Side-chain changes in a minibinder against a Bro-N domain-containing protein

The surface covered by this binder ran across helices, strands and a loop of a Bro-N domain-containing protein from Bacteroidales, and mixed aromatic and aliphatic side chains with charged ones. The binder was an 84-residue miniprotein. All structures and binding outcomes described here were computed, not measured.

Target sequence: MEEGKVIIEAGDSGGVRISLKPAEDGSIWMSIAEIADIFFVGGASVERQVKKIFAEGDLQEYAVKKEKPIEYAPGKYGKLDYYNLNMIIMLAFRMNSPFCSMFREWICRRLTQKVSEQKIPIFLQIGKEQGVN

Starting binder sequence: SPLDRRLLRMAKARVNGVYKFQVGNLGLRVKAVTARLVEKDEERNIRRFLLEYRLSDGVVVRVLATVVLDRRGRPNISHRIIKN

Folding the sequences together gives this model.
Amino acid sequence: MEEGKVIIEAGDSGGVRISLKPAEDGSIWMSIAEIADIFFVGGASVERQVKKIFAEGDLQEYAVKKEKPIEYAPGKYGKLDYYNLNMIIMLAFRMNSPFCSMFREWICRRLTQKVSEQKIPIFLQIGKEQGVN
Amino acid sequence: SPLDRRLLRMAKARVNGVYKFQVGNLGLRVKAVTARLVEKDEERNIRRFLLEYRLSDGVVVRVLATVVLDRRGRPNISHRIIKN
């Protein structure tokens, strides 16, 4: 099953393009290696931040992490941890690279645009219905 | 060429920093890595390197690393696993 991904593609000389390509259910799930790749950081650095995020309680494992069987070679299977968009966004704000910075700016612009388009206040609802659909 | 060799080393270091970590998470280890230039586009300033990782279970995984140089000579490195 193909998971939804955040994609970074090379554009014209010196440029990149960030795209969200969600799965049919609207979800995005990426392994640590895939996250490290799009942010141009090391996999160990991503894993350290994931562990800190869980230890600090900023995100809960059951809400943002899943284990997925993968085929790493023809007929050879293993299991990898995958993380959803909430974790990917959190990681972008905790790590330093030009690609993390571009992703942060893109997210911030999208959120400020959505707020300015609302005619009624947006409220944070605390409880079990807070979070990903 | 000396430039191509430098770009190969940079691509190898980049892919190692990501892929060796993932292999470890699968409960495997990388036994050997080879890397070679397989495509060069002088006009677009692109190089492609084939990296082959021999894993502890005897499997060989192939990764294609693409290096694009910008106008200032800075490399942008991407990679993907190739199916056999």

In the starting model, the binder's helix laid Arg14 against target Phe40, Phe21 against Ile32, Gly43 and Glu47, Gln22 against Leu80, and Leu26 against Ile70, Tyr72, Gly78 and Leu80. Binder Leu28, Leu55 and Asp57 also gathered around target Tyr72, while binder Val59 rested on target Lys76. Each binder mutant was made from, and compared with, the best design up to that point, called the baseline.

1. For Gly17 to Lys, predicted binding to the target was steady. The glycine, in the binder's helix, had no lasting contact, and the lysine only grazed target Gly42. Its positive charge apparently found no partner, and the mutation was not kept.

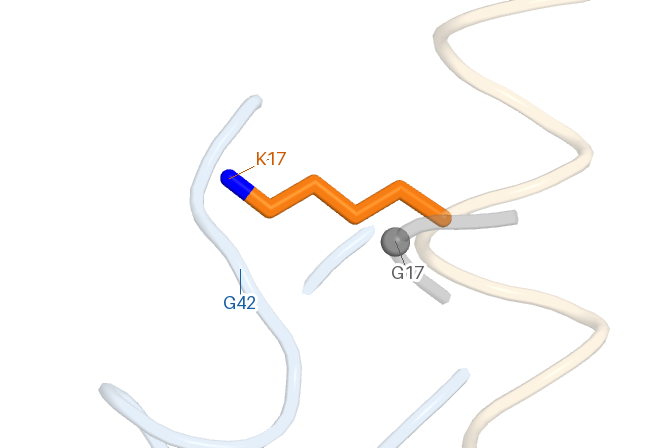
Gly17 to Lys near target Gly42, with the old residue in gray, the new one in orange and the target's in blue. Each close-up shows one of several predicted models, with close polar atoms joined by dashes; the description keeps to bonds found in a majority of the models.

2. In terms of predicted binding, Gly17 to Arg made the binder superior to the baseline. Where glycine had offered nothing, arginine brushed target Ala36, Phe40 and Val41. Its broad, flat guanidinium group may have suited this surface better than the small amine of lysine, although the contacts were light. This mutant became the baseline.

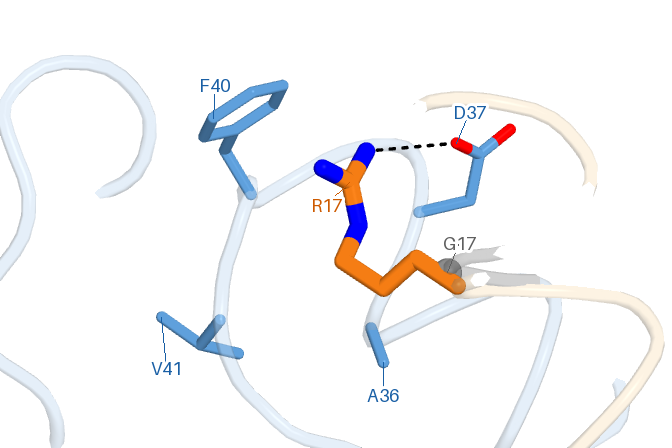
Gly17 to Arg, with the old binder laid onto the new pose, beside target Ala36, Asp37, Phe40 and Val41.

3. With Arg74 changed to Ile, the binder was expected to bind the target about as before. The arginine, on the binder's fourth strand, had only skimmed target Gly14, and the isoleucine made no consistent contact. Little seemed to be lost or gained, and the baseline stood.

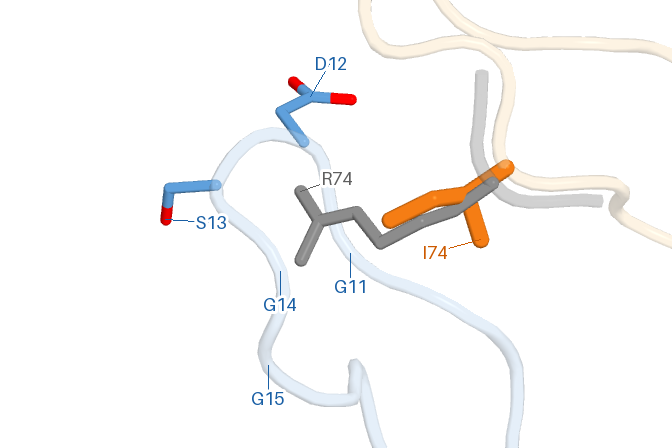
Arg74 to Ile beside target Gly11, Asp12, Ser13, Gly14 and Gly15.

4. Carrying Asp70 to Asn, the binder was improved in predicted binding relative to the baseline. The aspartate, on the third strand, had no stable contact, whereas the asparagine lightly met target Gly11 and Asp12. Binder Asn76 also settled against target Ala10 and hydrogen-bonded to its backbone. Removing a negative charge near target Asp12 plausibly eased repulsion and let this edge of the binder approach. The mutation was carried forward.

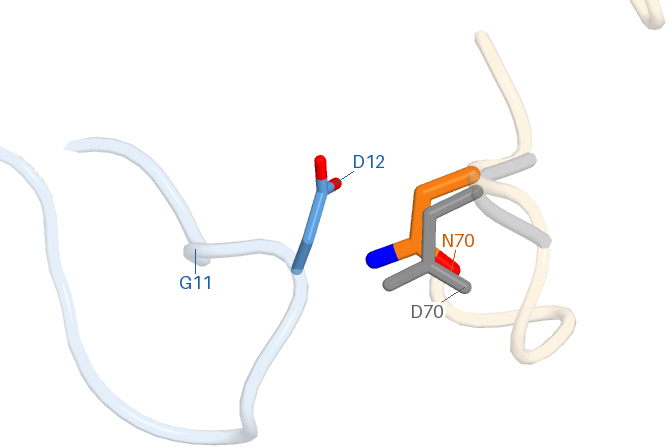
Asp70 to Asn beside target Gly11 and Asp12.

5. The Arg17 to Lys mutant's modelled grip on the target was no tighter or looser than before. In the current baseline, the arginine formed a salt bridge with target Asp37 and leaned on Phe40, while the lysine merely brushed Val41. Elsewhere, binder Asn84 gained contact with target Pro74. The contacts did not clearly explain why losing arginine cost so little when adding it had helped. Arg17 stayed.

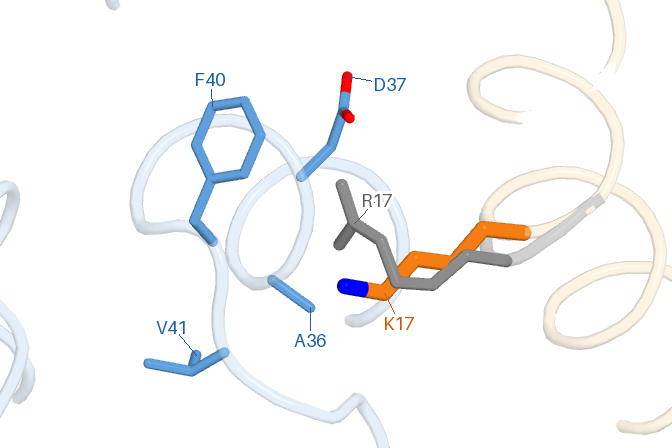
Arg17 to Lys with target Ala36, Asp37, Phe40 and Val41.

6. In a word, predicted binding with Asp57 to Glu was worse. The aspartate, in a binder loop, had hydrogen-bonded to target Tyr72, but the glutamate held no contact. Binder Leu55 also came away from that tyrosine, though Val59 moved against it. Since the charge was unchanged, the extra methylene probably carried the carboxylate out of position. Asp57 was retained.

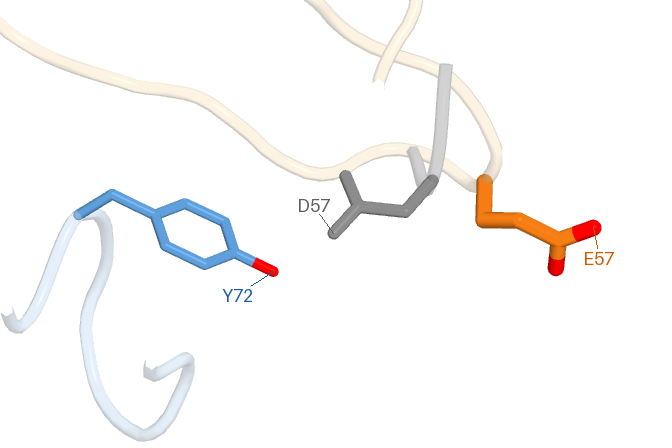
Asp57 to Glu beside target Tyr72.

7. For Gln22 to Glu, computed binding held steady. Both side chains reached from the binder's helix to target Leu80, and the glutamate also lay against Ala33. The two are nearly the same shape, which may have mattered more here than charge. The baseline was unchanged.

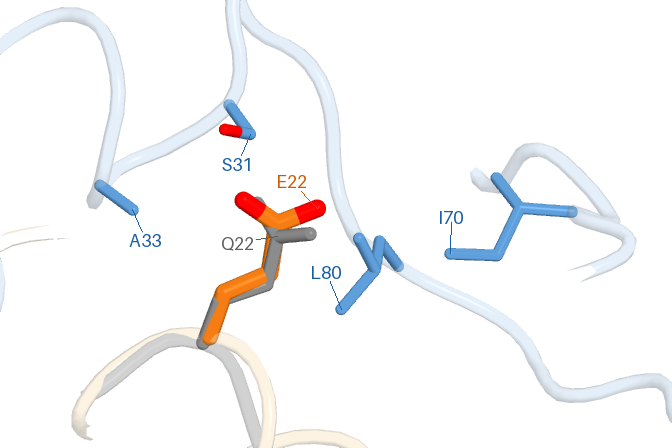
Gln22 to Glu among target Ser31, Ala33, Ile70 and Leu80.

8. In terms of expected binding, Arg74 to Asn left the binder on par with the baseline. A glancing contact with target Gly14 gave way to an equally faint one with Gly11. Like the earlier isoleucine, this suggested that the position contributed little at this stage, and the mutation was set aside.

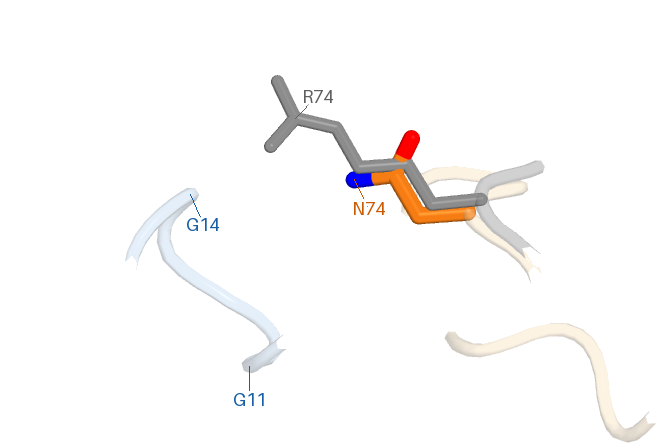
Arg74 to Asn near target Gly11 and Gly14.

9. With Lys83 changed to Arg, the binder was predicted to bind as readily as before. The lysine, near the binder's C-terminus, had sat at the fringe of target Glu71 and Pro74, and the arginine found no steady partner. The swap preserved the charge and gave up only marginal contacts. Lys83 remained.

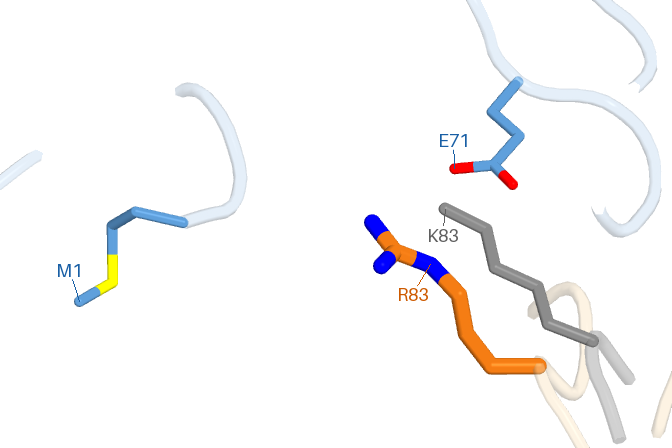
Lys83 to Arg with target Met1 and Glu71.

10. Carrying Asn76 to Gln, the binder was impaired in modelled binding relative to the baseline. The asparagine, on the fourth strand, had fitted against target Glu9 and Ala10 and hydrogen-bonded to the Ala10 backbone. Glutamine kept none of this despite having the same amide group. A backbone partner has little freedom to adjust, so the longer side chain probably overshot it. The mutant was dropped.

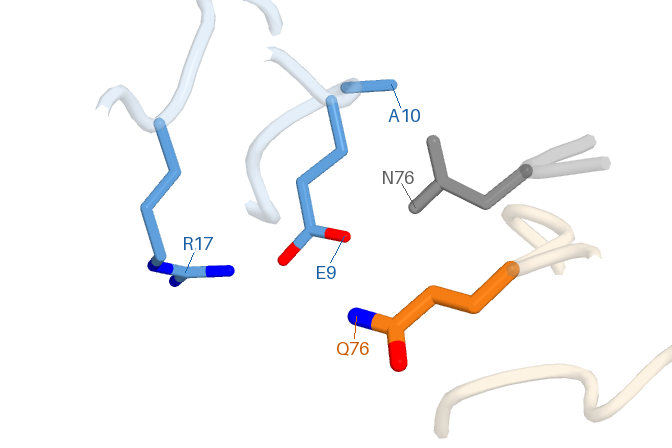
Asn76 to Gln with the target's Glu9, Ala10 and Arg17.

11. The Asn25 to Gln mutant's predicted grip on the target was tighter than before. From the binder's helix, asparagine had lightly touched target Glu47, Lys79 and Leu80, and glutamine extended that loose contact to Ile32 and Ala33. A salt bridge also appeared between binder Lys83 and target Glu71. With no hydrogen bond to the target to disturb at this position, the added length may simply have filled space better. This mutant became the baseline.

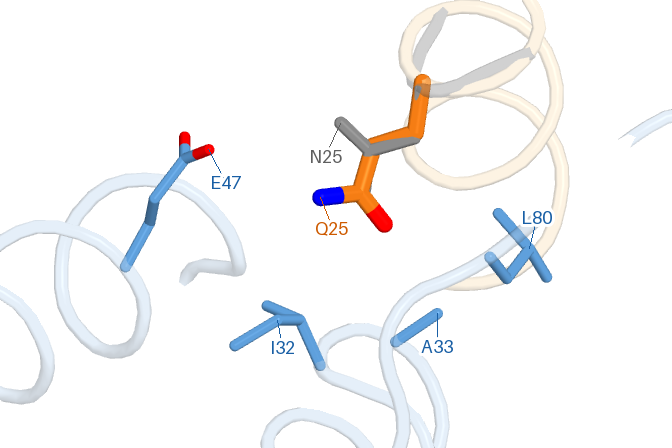
Asn25 to Gln among target Ile32, Ala33, Glu47 and Leu80.

12. Summed up in a word, the computed effect of Val18 to Leu was neutral. Either side chain, projecting from the binder's helix, sat against target Ala33 and Asp37. Binder Gln22 gained a hydrogen bond to target Ser31 and binder Arg72 came against target Asp12, while the Lys83 salt bridge was lost. The site seemed to accept the larger residue without net benefit, so Val18 stayed.

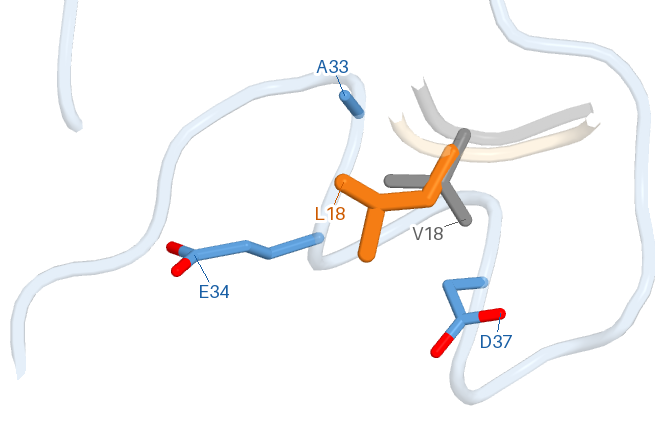
Val18 to Leu beside target Ala33, Glu34 and Asp37.

13. For Arg14 to His together with Arg72 to Leu, predicted binding was lower. In the binder's helix, Arg14 had lain against target Phe40 and Asp37 and formed a salt bridge with the latter, which the shorter, mostly uncharged histidine scarcely reached. In a binder loop, Arg72 had contacted target Ser13 and hydrogen-bonded to the Asp12 backbone, whereas leucine only rested against Asp12. The Lys83 salt bridge disappeared too. Lost polar contacts were a likely cause, but neither mutation could be blamed alone, and neither was kept.

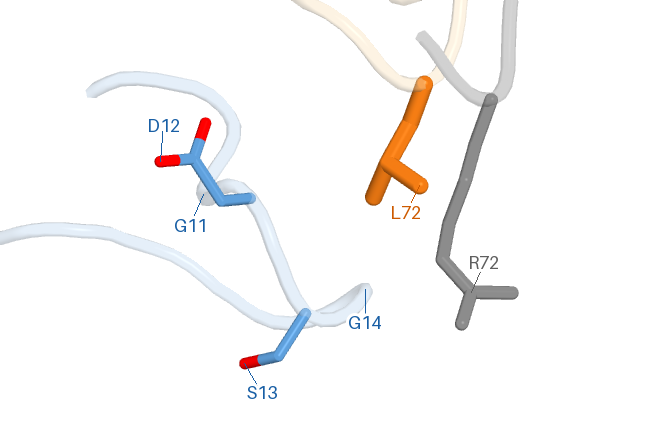
Arg72 to Leu beside target Gly11, Asp12, Ser13 and Gly14.

14. In terms of predicted binding, Asn76 to Met made the binder inferior to the baseline. Methionine, which has no amide, gave up the hydrogen bond to the target's Ala10 backbone and only skimmed Glu9 and Ala10. The Lys83 salt bridge was again absent. Together with the glutamine result, this suggested that the position needed both a polar group and the reach of asparagine, which was retained.

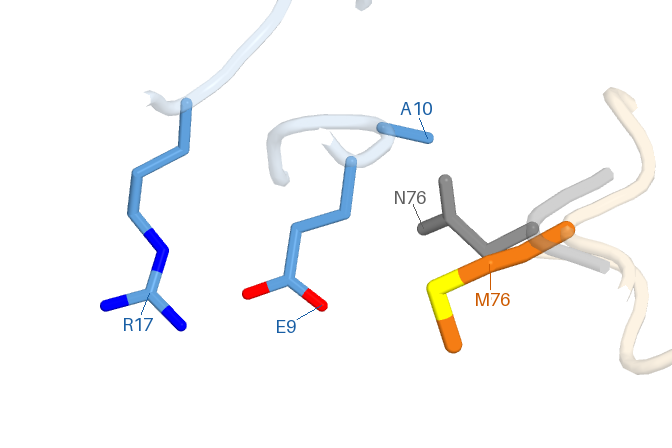
Asn76 to Met with the target's Glu9, Ala10 and Arg17.

15. With Val61 changed to Ala, the binder was predicted to bind the target more readily. Both residues, on the third strand, made only faint contact with target Tyr72 and Ala73. The gains lay elsewhere, as binder Phe21, Leu26 and Arg72 closed against target Glu47, Lys79 and Asp12, respectively. A smaller side chain may have let the surfaces settle together. The Lys83 salt bridge was lost here as well, so it appeared dispensable. This mutant became the baseline.

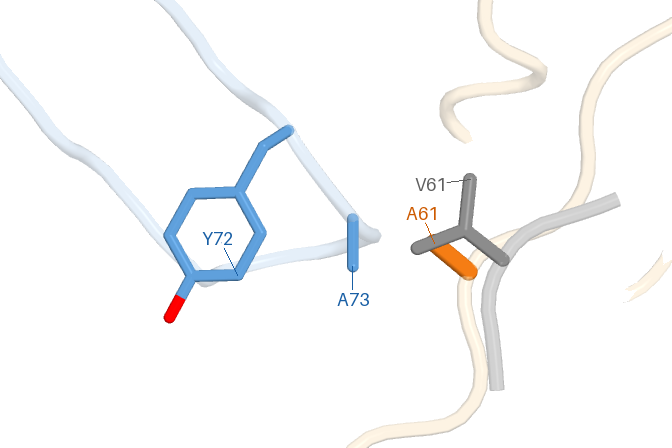
Val61 to Ala beside target Tyr72 and Ala73.

16. Carrying Val23 to Phe and Arg74 to Ile, the binder was improved in computed binding relative to the baseline. In the helix, valine had made no lasting contact, and phenylalanine just reached target Tyr72. Isoleucine kept the contact that Arg74 by then made with target Ala10, but not its hydrogen bond to the Gly15 backbone. Binder Gln22 gained a hydrogen bond to target Ser31 and contact with Ala33, binder Val59 met target Tyr72, and binder Arg72 left target Ser13. Ile74 alone had been neutral, which hinted at a role for Phe23, but that was on an earlier baseline, so the credit stayed with the pair. Both were kept.

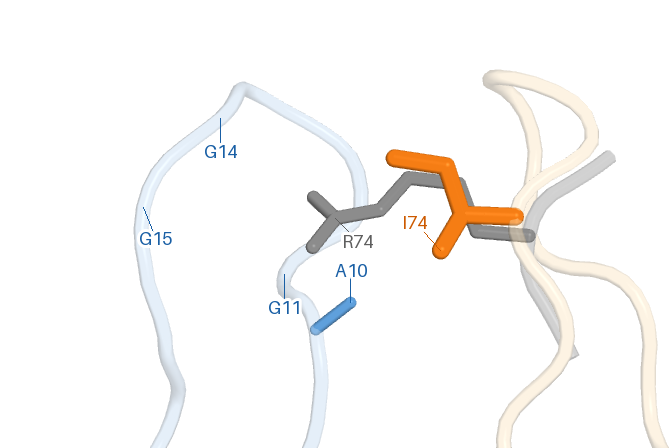
Arg74 to Ile with target Ala10, Gly11, Gly14 and Gly15.

That last mutant was the best design overall, and its predicted binding was far better than that of the starting binder, with a confidently modelled interface. It combined Gly17 to Arg, Val23 to Phe, Asn25 to Gln, Val61 to Ala, Asp70 to Asn and Arg74 to Ile.

Final binder sequence: SPLDRRLLRMAKARVNRVYKFQFGQLGLRVKAVTARLVEKDEERNIRRFLLEYRLSDGVVARVLATVVLNRRGIPNISHRIIKN

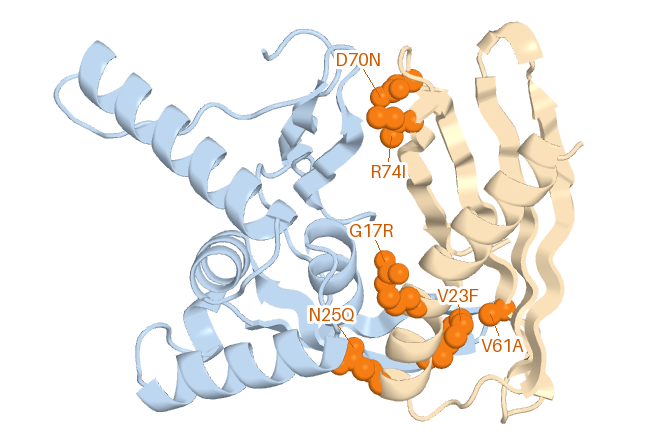
The whole final complex, with the target in pale blue, the binder in pale orange and the side chains that differ from the start as orange spheres.

Against this target, the predictions favored a largely nonpolar center. Binder Val18, Phe21, Gln22 and Leu26 covered the surface from target Ile32 and Ala33 to Ile70 and Leu80, while binder Leu26, Leu28, Leu55, Val59 and Ile81 surrounded target Tyr72. Beside this center, target Asp37 took a salt bridge from binder Arg14 and a hydrogen bond from His79. Short polar side chains were favored where hydrogen bonds appeared to need exact reach: binder Asp57 for target Tyr72, and binder Asn76 for the target's Ala10 backbone. Near target Asp12, neutral Asn was preferred to Asp at binder position 70, and in the final model both it and Arg72 bonded to the target's backbone.

Among the binder's lighter contacts, the predictions favored Arg over Gly at 17, Gln at 25, a small residue at 61, and Phe23 paired with Ile74. They were indifferent to the single swaps tried at 18, 22, 74 and 83. They argued against lengthening Asp57 or Asn76, removing the amide at 76, and giving up Arg14 and Arg72 together.